Interviewer: The target is a PilZ domain-containing protein from Novosphingobium, with this sequence: MTTKSPQDIYELAAQEDRSAIRQRISIPAGFRASGTKGFQTAVRDLSLSGFSATAISRIPPRTMCWLTLPEMEALPARVIWWEDGLVGCAFEQLLNPTVLETVLARWRSQGSAPGN

The starting binder is: NPEPPLTLPELLDAARRDPRARPQERALRRSLRRVARSGLSRAEKRERRRRLVRNYIELLYVNGFHRLARRAVGLAR

Predicted complex (target, then binder):
């Protein structure tokens, strides 16, 4: 079966856009910024190079931090930005792609924010 | 057995009573005040407040405050 018509491509793109708008990941993880005790957070975005996670207190850019994904050792990172209770960080080293894929697959289906 | 939904003041009061939740509750109050005092439009203030509250509820949930978070979910809509 082929879906090469311009209208079909548009419908597929709109479908994926709606899904991205509704669905975000929510991975429970340990997060600690340098000089603090750390806390359990929810990772909202995760990639090879970085992540975003919930943090109600502002954390200055360039702050060293550590993310502990479930069943993994702490991963060193550095804060890039903070906005509206969300912190964005870059890992010191890229994640292993197989590890990233495994984590995303586990949490993509059921790791959404609280609610119905 | 479901409990009635919380208002925002009730959520903050409940969080203030628990020493494990209190620092994040204080941080939320601070951020909400910053939004309220900003020069943003009314619509932008509502959206930023909604995002802050949503993020706070999620943080409560992953830190083990499940009942409190569930009662507050409607505040983030």
């Amino acid at each position: 079966m082929t879906t090469k018509s311009p209208q079909d491509i548009y419908e597929l793109a709109a479908q994926e856009d709606r899904s991205a708008i509704r669905q975000r990941i929510s991975i429970p993880a340990g997060f600690r910024a340098s000089g603090t005790k750390g806390f359990q957070t929810a990772v909202r975005d995760l990639s090879l190079s970085g992540f975003s996670a919930t943090a109600i207190s502002r954390i200055p850019p360039r702050t060293m931090c550590w993310l502990t994904l479930p069943e993994m050792e702490a991963l060193p990172a550095r804060v890039i930005w903070w906005e509206d209770g969300l912190v964005g960080c870059a890992f010191e080293q890229l994640l292993n792609p197989t590890v990233l894929e495994t984590v995303l697959a586990r949490w993509r289906s059921q790791g959404s924010a609280p609610g119905n | 057995n479901p409990e009635p939904p919380l208002t925002l003041p009730e959520l903050l009061d409940a969080a203030r009573r628990d020493p494990r939740a209190r620092p994040q509750e204080r941080a939320l109050r601070r951020s909400l005040r910053r939004v309220a005092r900003s020069g943003l439009s009314r619509a932008e203030k509502r959206e930023r407040r909604r995002r802050l509250v949503r993020n706070y509820i999620e943080l409560l949930y992953v830190n083990g405050f499940h009942r409190l978070a569930r009662r507050a979910v409607g505040l983030a809509r």

All structures and binding effects discussed here are predicted rather than measured.

What happens with leucine in place of the binder's Arg54?

Designer: Arg54, on helix 3, sits near two like charges, the target's Arg24 and Arg44. The mutant is predicted to bind more weakly than the start, which remains the running best. Leucine makes no stable contact with the target. Removing a repulsion might be expected to help, so the contacts leave this loss unexplained.

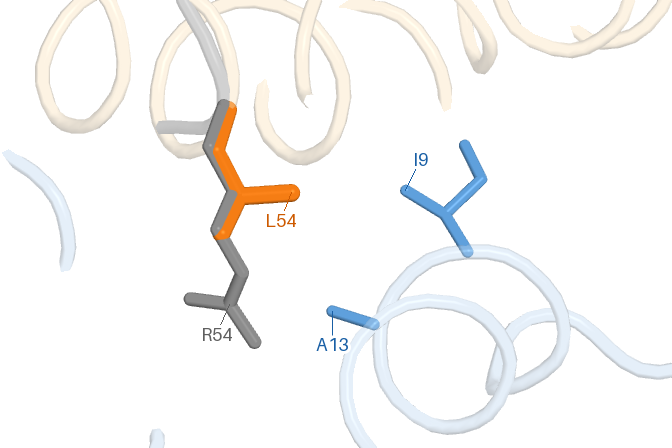
Leucine (orange) in place of binder Arg54 (gray), with target Ile9 and Ala13 (blue) and the old binder overlaid on the new pose. Only one of the repeated predictions is pictured each time, with dashes for its possible hydrogen bonds; the text counts only contacts that most of the models share.

Interviewer: And alanine in place of the binder's Ile57?

Designer: Ile57 is also on helix 3 and has no lasting contact with the target. Predicted binding is about the same as for the running best, so isoleucine stays. Alanine finds no partner either.

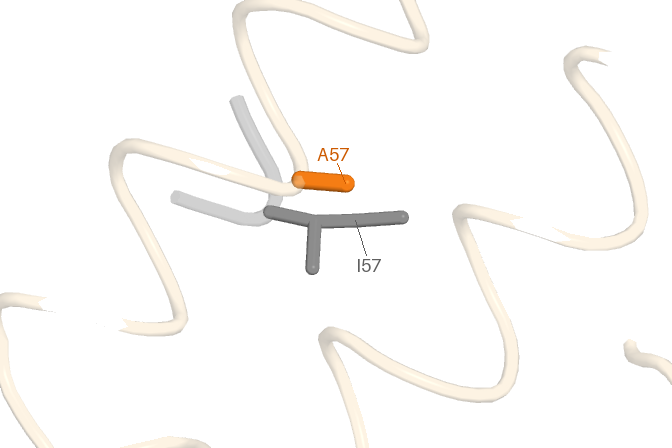
Alanine in place of binder Ile57, with no target residue close enough to draw.

Interviewer: What about tyrosine in place of the binder's Ala27?

Designer: Ala27, on helix 2, rests against the target's loop residues Ile56 and Ser57. This mutant is less likely to bind, by the model, and is dropped. Tyrosine touches the same residues, which suggests that its ring adds bulk where a methyl group already fits.

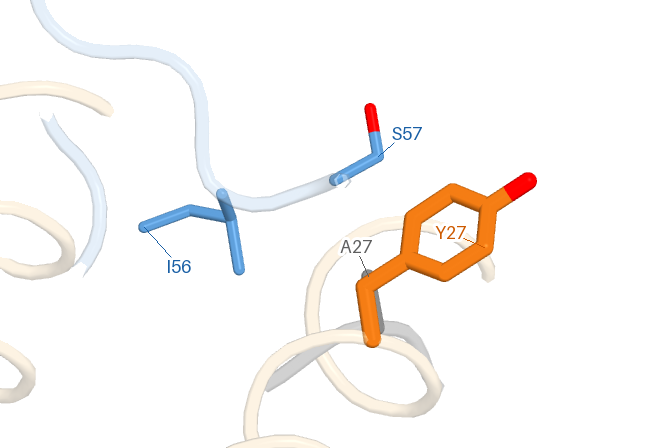
Tyrosine in place of binder Ala27, with target Ile56 and Ser57.

Interviewer: How does phenylalanine in place of the binder's Arg34 fare?

Designer: Arg34 lies on helix 2 without a regular target partner. The mutant is predicted to bind more weakly, so arginine stays. Phenylalanine gains no stable contact, and binder Asn55 stops packing against target Thr54. The cost may therefore be indirect.

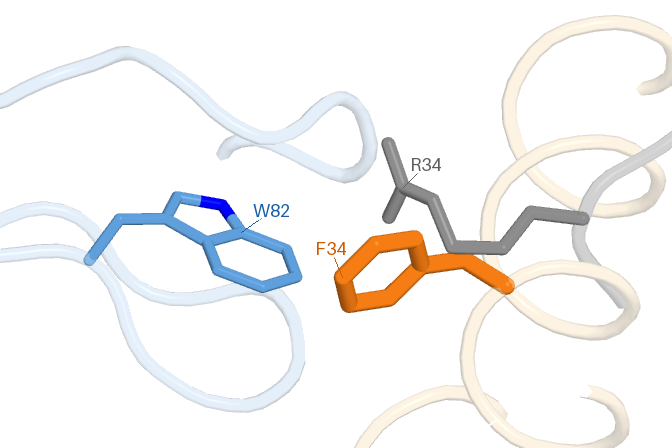
Phenylalanine in place of binder Arg34, with target Trp82.

Interviewer: What does isoleucine in place of the binder's Glu58 do?

Designer: From helix 3, Glu58 forms a salt bridge with target Arg44, hydrogen-bonds to target Ser26 and lies against target Ala42. By the model, the mutant is less likely to bind, and it is set aside. Isoleucine only grazes the target's Ala42 and Thr54. A hydrocarbon cannot replace the carboxylate's charge or hydrogen bonding, which probably accounts for the loss.

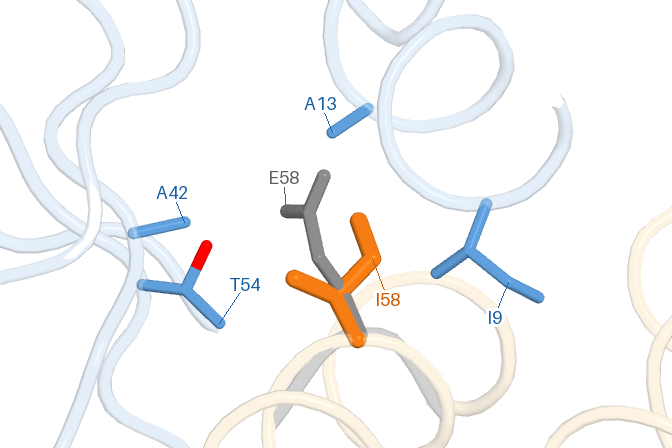
Isoleucine in place of binder Glu58, with target Ile9, Ala13, Ala42 and Thr54 and the old binder overlaid on the new pose.

Interviewer: And serine in place of the binder's Thr7?

Designer: Thr7 is in a loop and does not engage the target. Predicted binding is essentially unchanged, and threonine is retained. Serine keeps the hydroxyl and likewise stays off the interface.

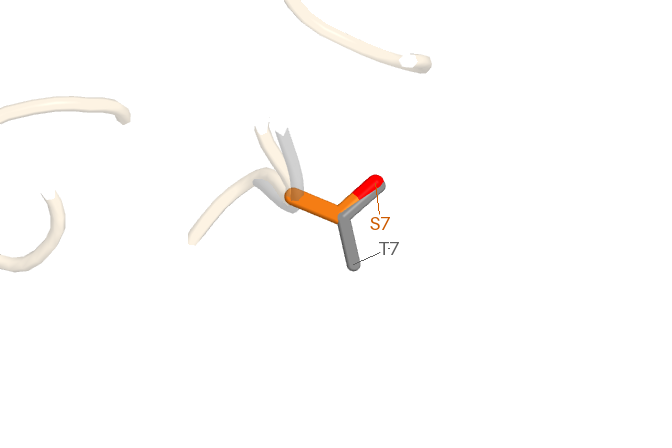
Serine in place of binder Thr7, with the old binder overlaid on the new pose and no target residue nearby.

Interviewer: What about histidine in place of the binder's Gly74?

Designer: Gly74, on helix 4, has no persistent target contact. The mutant is about as likely to bind, by the model, so the running best stands. Histidine gains no partner. The binder shifts and its Val62 loses touch with target Ala42, apparently at little cost.

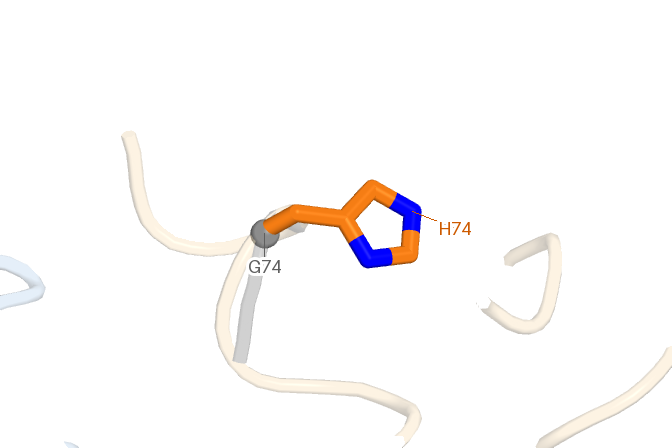
Histidine in place of binder Gly74, with the old binder overlaid on the new pose and no target residue nearby.

Interviewer: How about isoleucine in place of the binder's Leu52?

Designer: Leu52, on helix 3, leans against target Asp84. Predicted binding holds roughly level, and leucine stays. Although the binder repositions, isoleucine meets the same aspartate, so either isomer seems able to supply this packing.

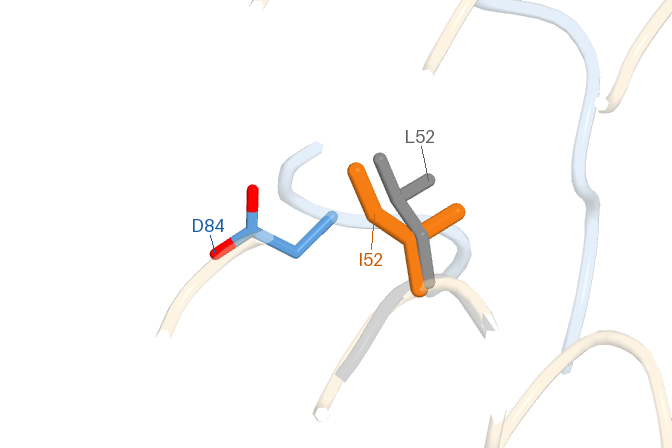
Isoleucine in place of binder Leu52, with target Asp84 and the old binder overlaid on the new pose.

Interviewer: What comes of alanine in place of the binder's Leu40?

Designer: Leu40 sits in a loop with no stable target contact. The mutant is predicted to bind more tightly and becomes the running best. Alanine has no partner either, and the salt bridge from binder Arg48 to target Glu83 disappears, so the contacts do not explain the gain. Perhaps the smaller side chain changes how the loop positions the neighbouring helices.

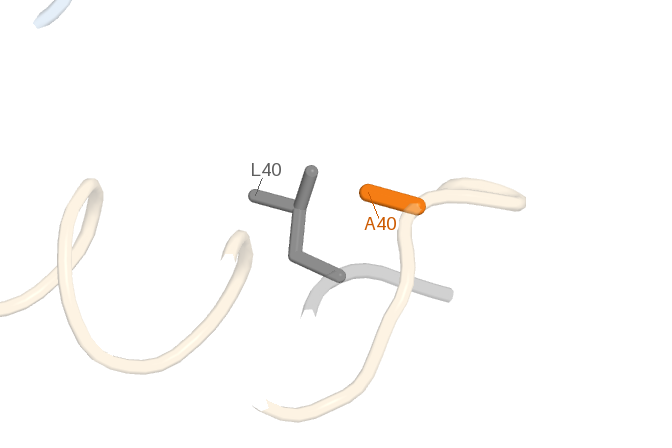
Alanine in place of binder Leu40, with no target residue close enough to draw.

Interviewer: With Ala40 carried forward, what about leucine in place of the binder's Tyr56?

Designer: Tyr56, on helix 3, packs against the target's Ile56. This mutant is far less likely to bind, by the model, and is discarded. Leucine still reaches that isoleucine, but the binder sits differently. The broad aromatic ring may provide a fit that a smaller, branched side chain cannot reproduce.

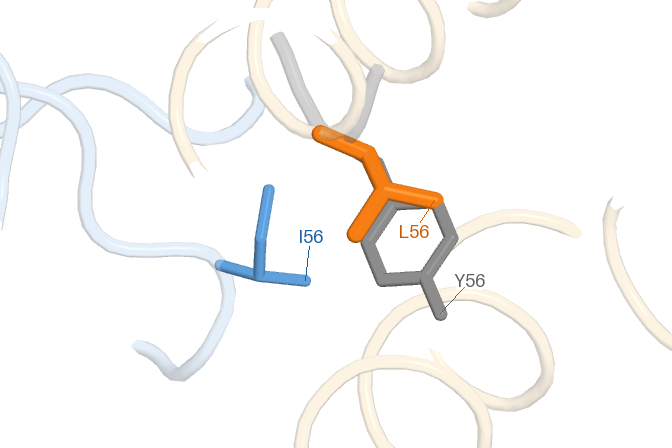
Leucine in place of binder Tyr56, with target Ile56.

Interviewer: And glutamine in place of the binder's Ser31?

Designer: In the running best, Ser31 on helix 2 hydrogen-bonds to the backbone of target Ile56. The mutant is more likely to bind, by the model, and takes over as the running best. Glutamine gives up that bond and settles against target Trp82 as the pose adjusts. Its greater length probably lets it reach an aromatic surface that serine cannot.

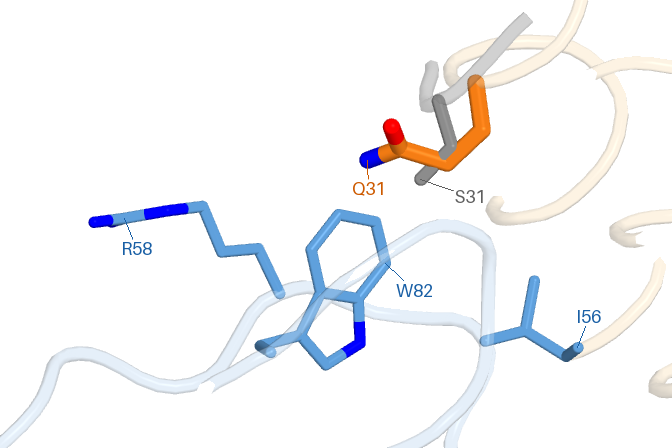
Glutamine in place of binder Ser31, with target Ile56, Arg58 and Trp82.

Interviewer: Now that the binder carries Gln31 and Ala40, what does alanine in place of its Ile57 do?

Designer: Ile57 still has no consistent target contact. This time the mutant is predicted to bind more weakly, so isoleucine stays. Alanine makes no contact either, leaving the cause unclear. Isoleucine might support helix 3 in the adjusted pose; in any case, a substitution that is neutral in one design can be costly in a close relative.

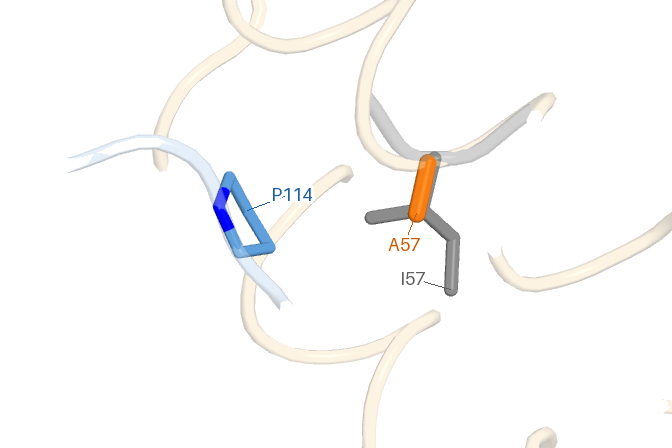
Alanine in place of binder Ile57, with target Pro114.

Interviewer: What happens with aspartate in place of the binder's Asn55?

Designer: Asn55, on helix 3, hydrogen-bonds to target Arg44 and the backbone of target Asp84, while nestling against the target's Thr54 and Gly85. The mutant is predicted to bind much more weakly and is dropped. Aspartate only brushes Asp84, and the binder moves. Its Gln31 leaves target Trp82, and its Arg48 loses both packing and salt bridge with Asp84. Binder Pro23 and Gln24 now meet target Phe39, and Gln24 bonds to the backbone of target Thr54, without making up the loss. Aspartate probably suffers because it lacks the amide's hydrogen-bond donor and brings a negative charge beside Asp84.

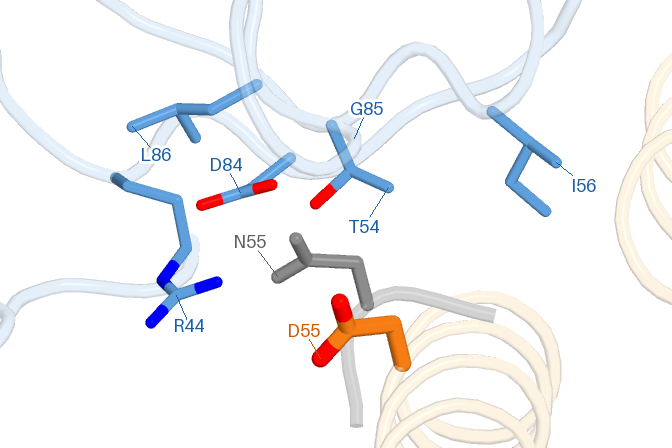
Aspartate in place of binder Asn55, with target Arg44, Thr54, Ile56, Asp84, Gly85 and Leu86.

Interviewer: How does tyrosine in place of the binder's Gln24 fare?

Designer: Gln24, on helix 2, lightly touches the target's Phe39 and Ile56. By the model, this mutant is much less likely to bind, so glutamine stays. Tyrosine skims the same residues, and the contacts give no clear reason for so large a drop. A bulky ring may be hard to accommodate at this edge.

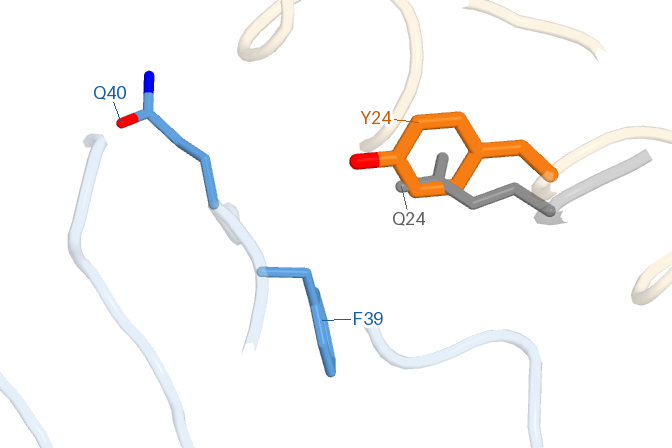
Tyrosine in place of binder Gln24, with target Phe39 and Gln40.

Interviewer: And methionine in place of the binder's Leu28?

Designer: Leu28, on helix 2, lies against target Ile56. Predicted binding hardly changes, and the running best stands. Methionine keeps that contact, though the pose shifts: binder Leu59 leaves target Thr41, and binder Val62 loses its backbone hydrogen bond to target Gln40. Another hydrophobic side chain of similar size seems acceptable here.

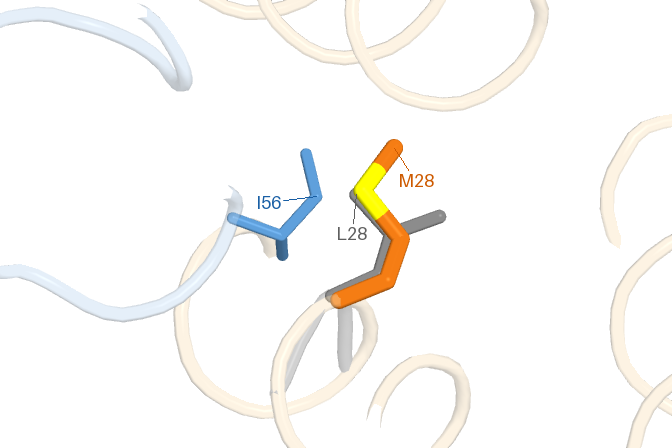
Methionine in place of binder Leu28, with target Ile56 and the old binder overlaid on the new pose.

Interviewer: What about isoleucine in place of the binder's Leu68?

Designer: Leu68 is on helix 4, clear of the target. The mutant is about equally likely to bind, by the model, and is not carried forward. Isoleucine also stays clear, consistent with a mild substitution outside the interface.

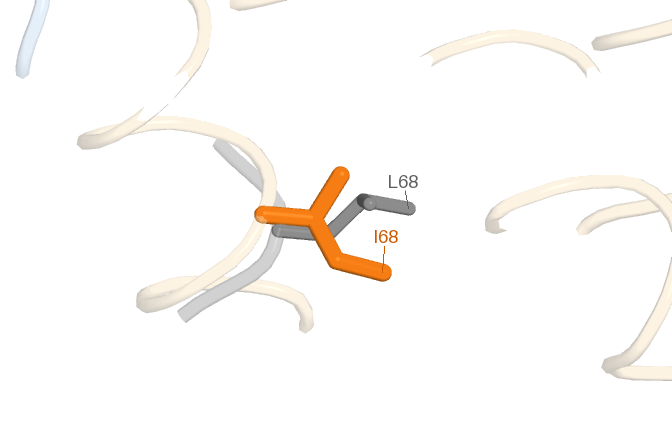
Isoleucine in place of binder Leu68, with no target residue close enough to draw.

Interviewer: What does isoleucine in place of the binder's Gln24 do?

Designer: Glutamine has only its glancing contacts with target Phe39 and Ile56. The mutant is predicted to bind more weakly and is set aside. Isoleucine presses against target Ile56, while binder Leu28 loses that contact. Binder Asn55 trades target Thr54 for Leu86, and binder Leu59 leaves target Thr41. Binder Tyr56 gains packing with target Gly85 and a hydrogen bond to the backbone of target Ile56. The new hydrophobic contact may disturb more than it adds.

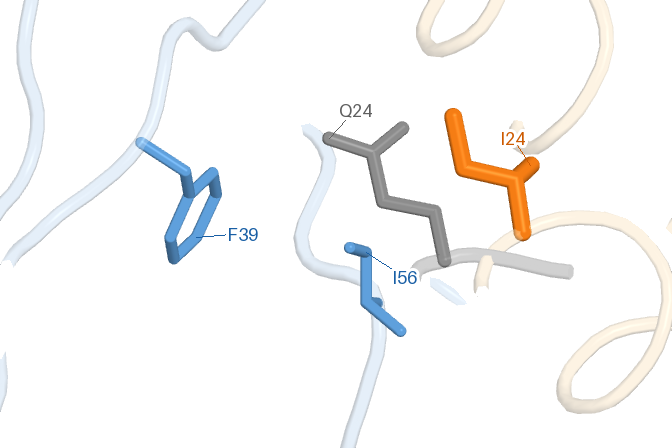
Isoleucine in place of binder Gln24, with target Phe39 and Ile56.

Interviewer: And aspartate in place of the binder's Gln24?

Designer: Again the starting point is a light touch on target Phe39 and Ile56. Predicted binding is about the same, so glutamine remains. Aspartate just grazes target Ile56. Binder Leu28 loses its contact with that residue here too, so that loss alone is unlikely to explain the isoleucine result. Taken together, the substitutions suggest that position 24 suits a modest polar side chain better than an aromatic or hydrophobic one.

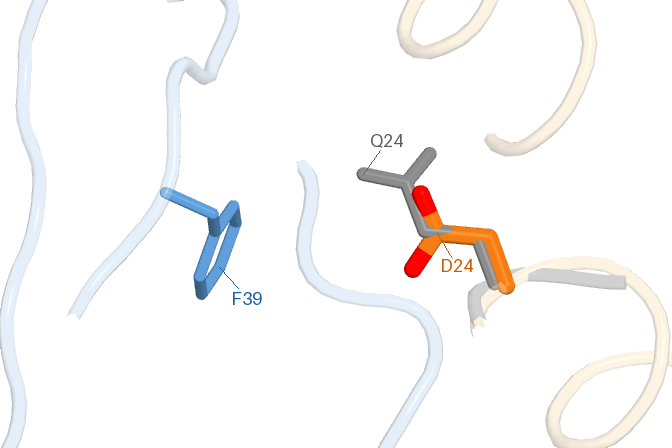
Aspartate in place of binder Gln24, with target Phe39.

Interviewer: Which design is best overall?

Designer: It is the binder with glutamine in place of Ser31 and alanine in place of Leu40. It is predicted to bind far more tightly than the start, and its interface is modelled with confidence. Its sequence is: NPEPPLTLPELLDAARRDPRARPQERALRRQLRRVARSGASRAEKRERRRRLVRNYIELLYVNGFHRLARRAVGLAR

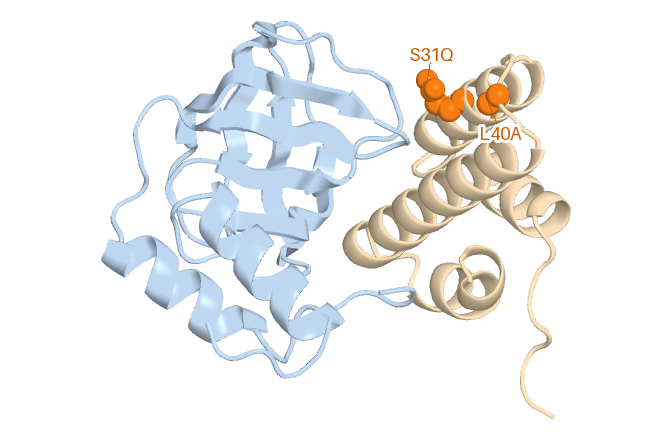
The final complex, with the target pale blue, the binder pale orange and the binder's Gln31 and Ala40 side chains as orange spheres.

Interviewer: What does this target want from a binder?

Designer: The predictions favor well-matched polar groups on binder helix 3. That means a neutral amide at 55 for target Arg44 and the Asp84 backbone, and a carboxylate at 58 for target Arg44 and Ser26. Binder Arg48 and Arg51 pair with target Asp84. Binder Leu59, Val62 and Asn63 cover the target strand from Phe39 to Ala42, and binder Tyr61 meets target Ala113 and Pro114, though no substitution tests these residues or the two arginines.

Around target Ile56, the predictions favor a binder with small alanine at 27, leucine or methionine at 28 and aromatic tyrosine at 56. They also favor glutamine at 31, reaching target Trp82, and alanine at loop position 40.

They argue against a negative charge at binder position 55, a hydrophobic side chain at 58, leucine at 56, a large ring at 24 or 27, and isoleucine at 24. They also favor keeping the binder's Arg34, Arg54 and Ile57, since even a residue with no obvious favorable contact can matter to predicted binding.